Mutating a nanobody against a Halorarius thioredoxin family protein

The binder covers a mostly loop-built surface of a thioredoxin family protein from Halorarius, where an exposed tryptophan lies among aliphatic, polar and charged side chains.

The target sequence, possibly one domain of the protein: MTVSLKDFYADWCGPCKTQDPILEELEAEFPDVNFEKVNVDEQQDVANEYQVRSLPTLVVENDDGIVERFVGVTQRDELETALQEAGA

The starting nanobody: QVQLVESGGGLVQPGGRLRLSCAASGFDTSLYAMQWYRQSPGTERELVAAISASGGFADYGDSVKGRFTISRDNAKTTVYLEMNSLKPEDTATYYCSAGRGNVKYWGRGTQVTVSS

The two are predicted to dock like this:
Amino acid sequence: MTVSLKDFYADWCGPCKTQDPILEELEAEFPDVNFEKVNVDEQQDVANEYQVRSLPTLVVENDDGIVERFVGVTQRDELETALQEAGA
Amino acid sequence: QVQLVESGGGLVQPGGRLRLSCAASGFDTSLYAMQWYRQSPGTERELVAAISASGGFADYGDSVKGRFTISRDNAKTTVYLEMNSLKPEDTATYYCSAGRGNVKYWGRGTQVTVSS
């Protein structure tokens, strides 16, 4: 089961910078999870595909699809639970 | 030649409103996020509002949330800042900016003064 976390962000997004260290911690804990940053100004098609309307938006997914979506700064415990539910 | 030209500044009483415009030319504006910054004498520029290249995302500085609205009209290559419930603390030179990656363009600024 391939698990990924997509971090939808923009360079001008202040709350996105608050989110970054939380994701860095999780990346160290879950080395088998694919952590992907998606800049919504550079990859508008991907942002549209995932129907992202607010930043930051985090999407946890696996081979079966989207497991969970989070809008706004999301704390470690919630993200950890979602990653484990996805199969990490 | 890239140009960002701000307009719509002026003197207004507390509680008043203004609409700033930023006319952009010389680049493909649809590829750039657009921002408004402001600066008072003796301070650093601070972000007031930002809007994504698509126009689908906007963010605001804490001091202006609920009072200011950024929007863009890509057909006219223009970015707007609607400023409501203006306060003396909003007095500053307001600058339009366009950004993409490491590239950043700046306008010359327009003065907003909020005073009795």

Residues are numbered sequentially along each chain, without an antibody numbering scheme. All structures and effects on binding are computed predictions, not laboratory measurements.

1. G56N alters CDR2 of the starting binder, which has no reliable pose from which to read contacts. Checked in silico, it looks like an upgrade, and it becomes the working design. N56 grazes target N48 and R53. Replacing a flexible glycine may steady the loop.

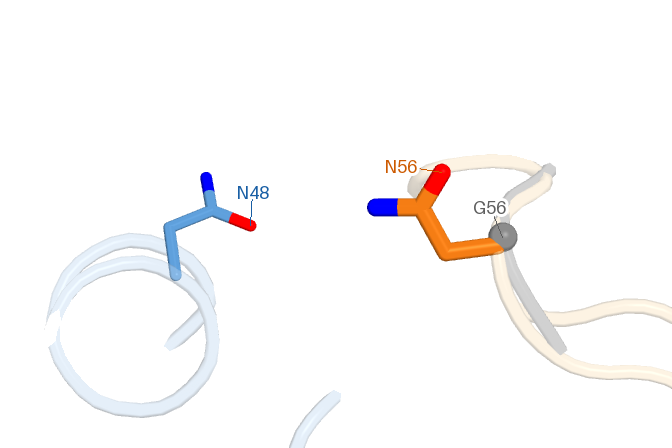
G56N near target N48, with the old side chain gray, the new one orange and target residues blue. In every panel, a dashed line is a polar contact in that particular model; the text counts only contacts that most of the models share.

2. A50L enlarges a CDR2 residue resting on target W12, and R100M uncharges a CDR3 residue that brushes target D41 and E42. The mutant is predicted to engage the target far less strongly than the working design. No dependable pose remains. Crowding at W12 or lost charge attraction could be responsible.

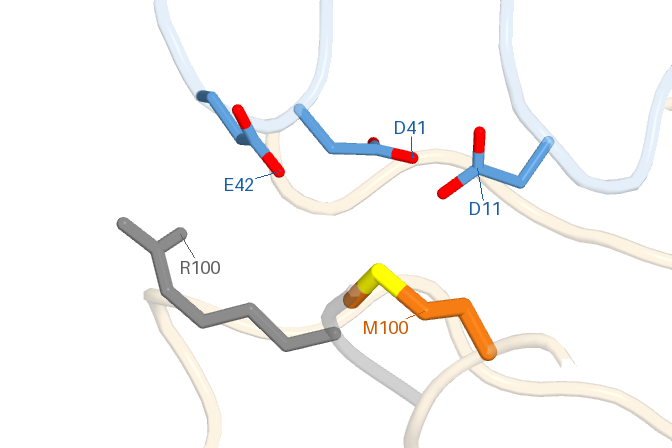
R100M laid onto the earlier pose, with target D11, D41 and E42.

3. F57V and A58T change neighbours in CDR2: F57 lies against target W12, V40, V52, R53, S54 and L55, while A58 skims W12. Binding is predicted to improve, and both are kept. V57 reaches the same six residues, suggesting that this largely hydrophobic patch needs no aromatic ring. T58 forms a backbone-to-backbone hydrogen bond with target R53. Binder N56 gains a hydrogen bond to target N48, while binder S30 loses its backbone bond to target Q44. Neither mutation can be credited alone.

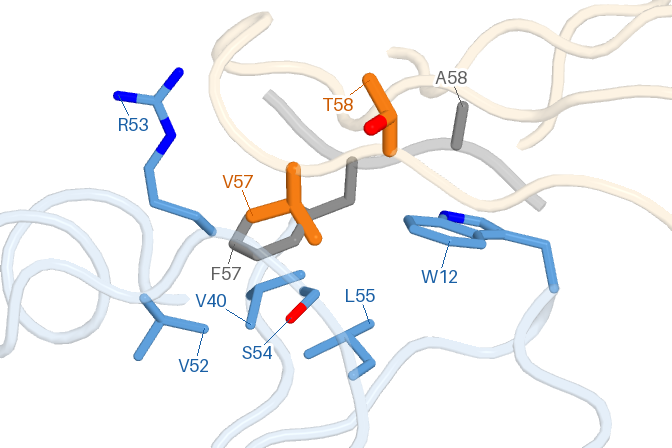
F57V and A58T with target W12, V40, V52, R53, S54 and L55.

4. R100V replaces the CDR3 arginine, which now has no persistent target contact. With valine present, the binder's hold is expected to loosen greatly. The pose becomes uncertain, which the contacts do not explain. Arginine may attract the nearby acidic surface from a distance, or support the shape of CDR3.

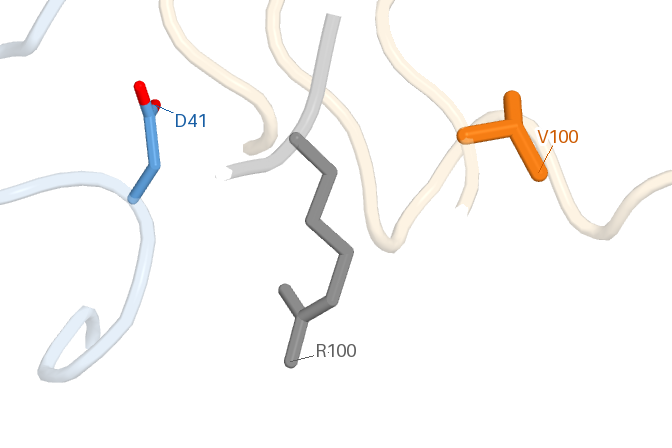
R100V laid onto the earlier pose, with target D41.

5. A53T changes a CDR2 residue that packs against target D41 and hydrogen-bonds to it through the backbone; N102K changes a CDR3 residue without lasting contacts. In silico, the pair makes little difference to binding and is not retained. T53 adds a hydrogen bond to D41 and packing against target Q44, while K102 finds no steady partner. Either the added contacts are worth little here or the lysine offsets them.

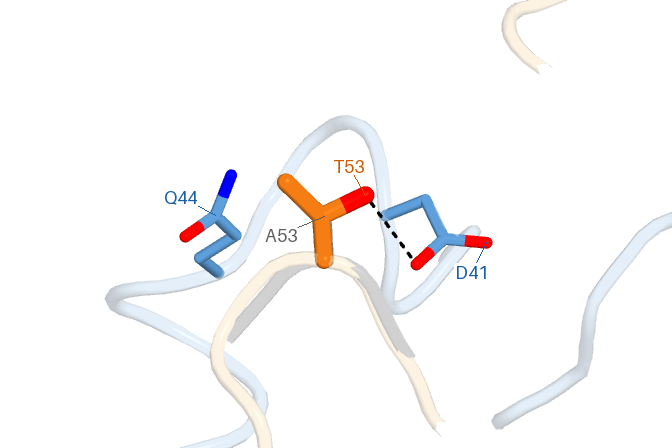
A53T with target D41 and Q44.

6. S52Y replaces a CDR2 serine lightly touching target W12, V40 and D41, and V57E replaces the valine on the hydrophobic patch. Modelled engagement is far weaker than for the working design. No pose is well defined. Tyrosine may not fit, and glutamate would probably pay a price for shedding water against nonpolar side chains.

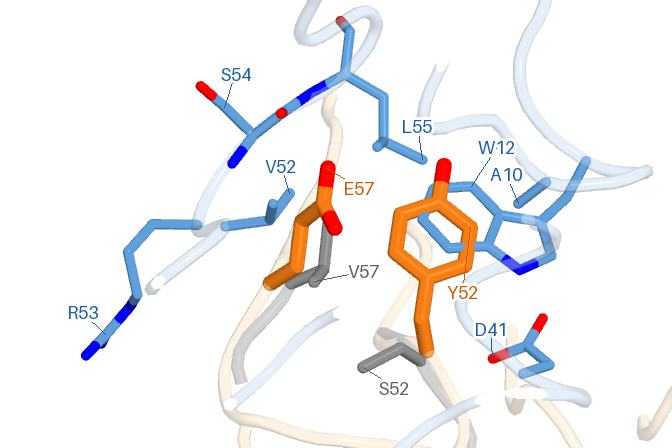
V57E and S52Y laid onto the earlier pose, with target W12, D41 and V52 to L55.

7. Q35L changes a CDR1 residue at the edge of target W12, while S52T adds a methyl group beside target W12, V40 and D41. The mutant is dropped, with much worse predicted binding. It has no trustworthy pose. Even a small branch may crowd position 52, or the glutamine's polar group may be needed.

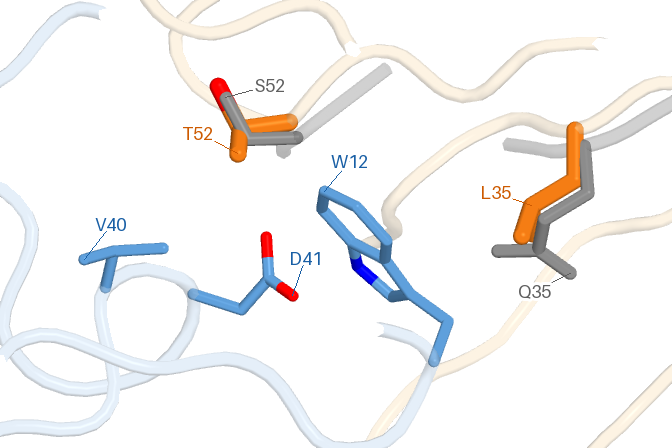
S52T and Q35L with target W12, V40 and D41.

8. S52N changes the same serine, and G101H replaces a CDR3 glycine grazing target D11. With both present, the computed hold loosens sharply. The binder cannot be placed reliably. Asparagine remains polar but is larger than serine, again suggesting limited room, although histidine could instead disturb a turn that requires glycine.

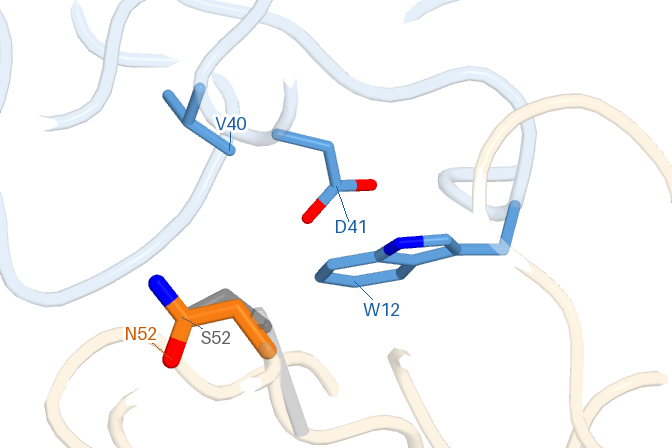
S52N with target W12, V40 and D41.

9. A50M, S52T and S54Y enlarge three small CDR2 residues, which respectively rest on target W12, skim the W12, V40 and D41 cluster, and pack against Q44. Checked computationally, this is a large downgrade. No convincing pose emerges. Added bulk may hold the loop away from the surface, though the three effects cannot be separated.

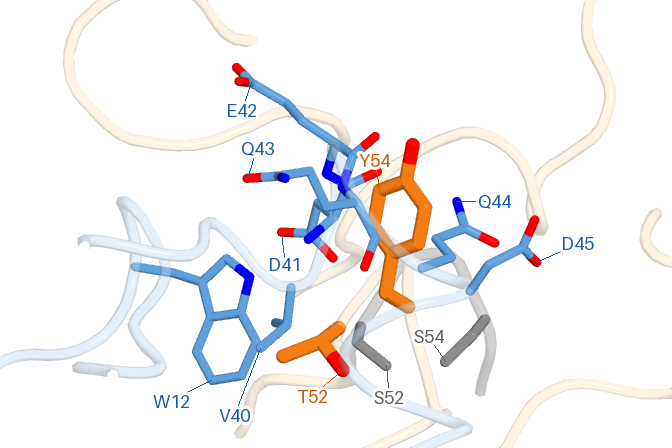
S54Y and S52T laid onto the earlier pose, with target W12 and V40 to D45.

10. R100S puts a small polar residue in place of the CDR3 arginine, which still lacks a steady partner. The mutant is predicted to engage far less strongly than the working design. Its pose is unresolved. Since serine and valine fare alike, the likely cause is the loss of arginine's charge or length.

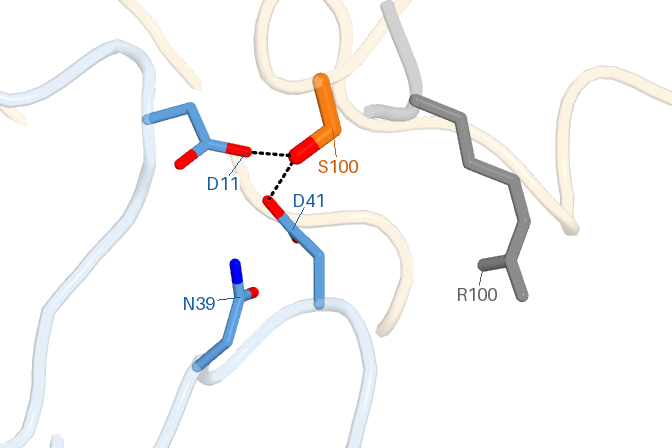
R100S with target D11, N39 and D41.

11. L31K alters a CDR1 residue with no lasting contact, A53T revisits the alanine against target D41, and D59G removes a CDR2 side chain packed on target W12. Predicted binding is far better, and all three enter the working design. T53 keeps the alanine's contacts and adds hydrogen bonds to the D41 backbone and target Q44. K31 has no steady partner, G59 only brushes W12, and binder A33 loses its packing there. Because A53T brought no gain alongside N102K, the other mutations may matter: both make the binder more positive, which could suit this acidic target.

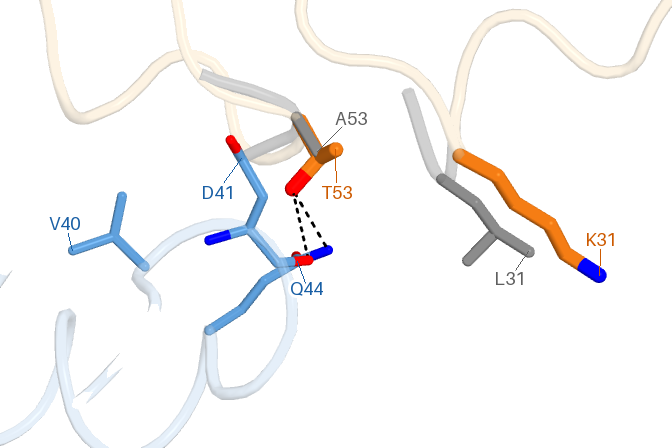
A53T and L31K with target V40, D41 and Q44.

12. T53R replaces the threonine that hydrogen-bonds to target D41 and Q44. With arginine present, the hold is expected to loosen, so threonine stays. The binder's new arginine preserves the D41 contacts and forms a salt bridge with target E42, but loses the Q44 bond. An exposed ion pair apparently does not compensate for the fit of a short hydroxyl side chain.

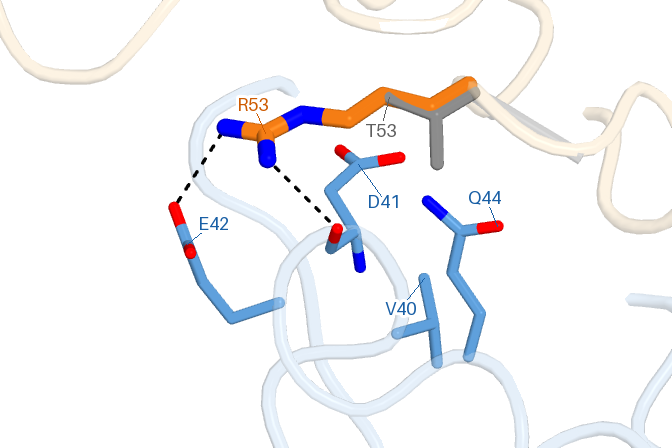
T53R with target V40, D41, E42 and Q44.

13. T53A removes that hydroxyl from beside target D41 and Q44, and V57D places an acid on the hydrophobic patch. In silico, the pair looks like a severe downgrade. No reliable pose survives. Alanine at 53 supported a pose in earlier designs, so aspartate is the stronger suspect, consistent with the glutamate mutant.

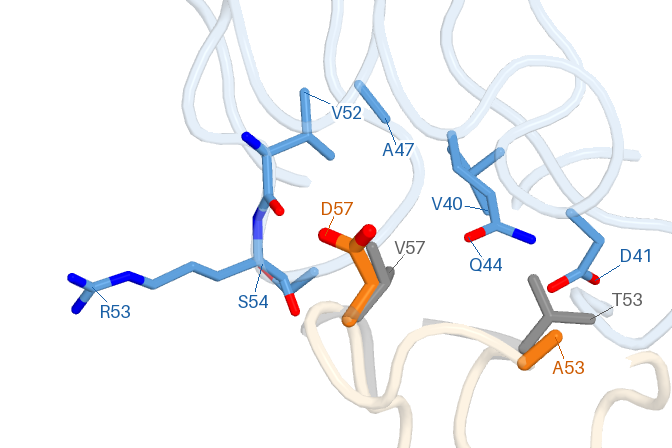
V57D and T53A laid onto the earlier pose, with target V40, D41, Q44 and V52 to S54.

14. V57L lengthens the residue on the hydrophobic patch, and T58H replaces the threonine whose backbone pairs with target R53. Predicted engagement falls far below that of the working design. The placement becomes uncertain. Phenylalanine was accommodated at 57 earlier, so size alone is an unlikely explanation. Losing two β-branched residues may destabilise the extended backbone that meets the target.

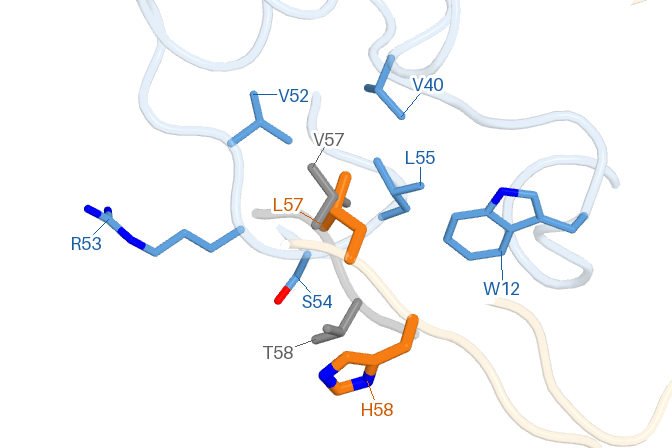
V57L and T58H with target W12, V40 and V52 to L55.

15. A50F and N56W introduce aromatic rings where alanine rests on target W12 and asparagine hydrogen-bonds to target N48. The mutant is set aside, with much poorer modelled binding. It yields no credible pose. Every enlargement of A50 so far has accompanied such a loss, suggesting tight space, although each came with other mutations.

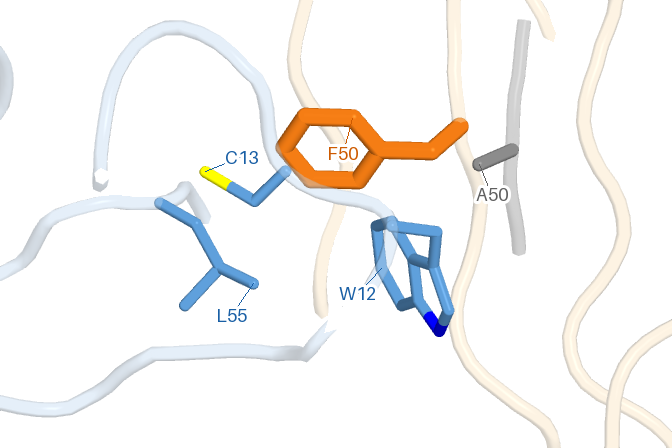
A50F with target W12, C13 and L55.

16. N56L removes the amide bonded to target N48, and G99L adds a side chain at a CDR3 position without steady contact. With both present, the hold is predicted to tighten, and both are kept. L56 only grazes target N48, V52 and R53, whereas L99 packs against target D11 and W12. Extra nonpolar cover on the tryptophan plausibly outweighs the lost hydrogen bond, though neither mutation is tested alone.

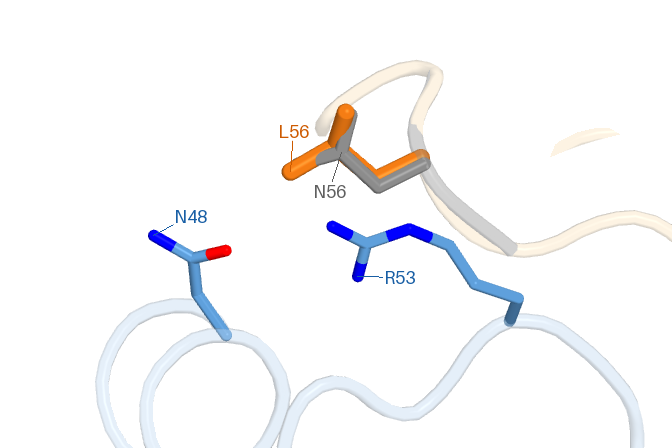
N56L with target N48 and R53.

Mutant 16 is the best design overall, with a confidently modelled interface and far better predicted binding than the start. It carries L31K, A53T, G56L, F57V, A58T, D59G and G99L.

Its sequence: QVQLVESGGGLVQPGGRLRLSCAASGFDTSKYAMQWYRQSPGTERELVAAISTSGLVTGYGDSVKGRFTISRDNAKTTVYLEMNSLKPEDTATYYCSALRGNVKYWGRGTQVTVSS

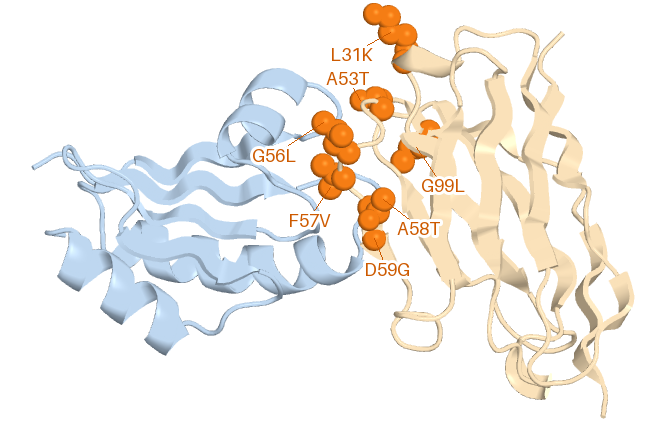
The final complex, with the target pale blue, the binder pale orange and side chains differing from the start as orange spheres.

The predictions favor a binder that surrounds target W12, here using Q35, A50, V57 and L99, with CDR2 carrying most of the interface. Binder position 57 suits a compact hydrophobic residue spanning target W12, V40 and V52 to L55, beside a threonine at 58 whose backbone pairs with target R53. Position 53 suits a short hydroxyl side chain reaching target D41 and Q44, supported by a small serine at binder position 54. Leucine at 99 adds CDR3 packing, and arginine at 100 is favored despite lacking steady contacts. The predictions disfavor replacing that arginine or lengthening T53 to arginine. They also argue against acids at 57 and larger residues at 50 or 52, although that evidence comes only from combined mutations.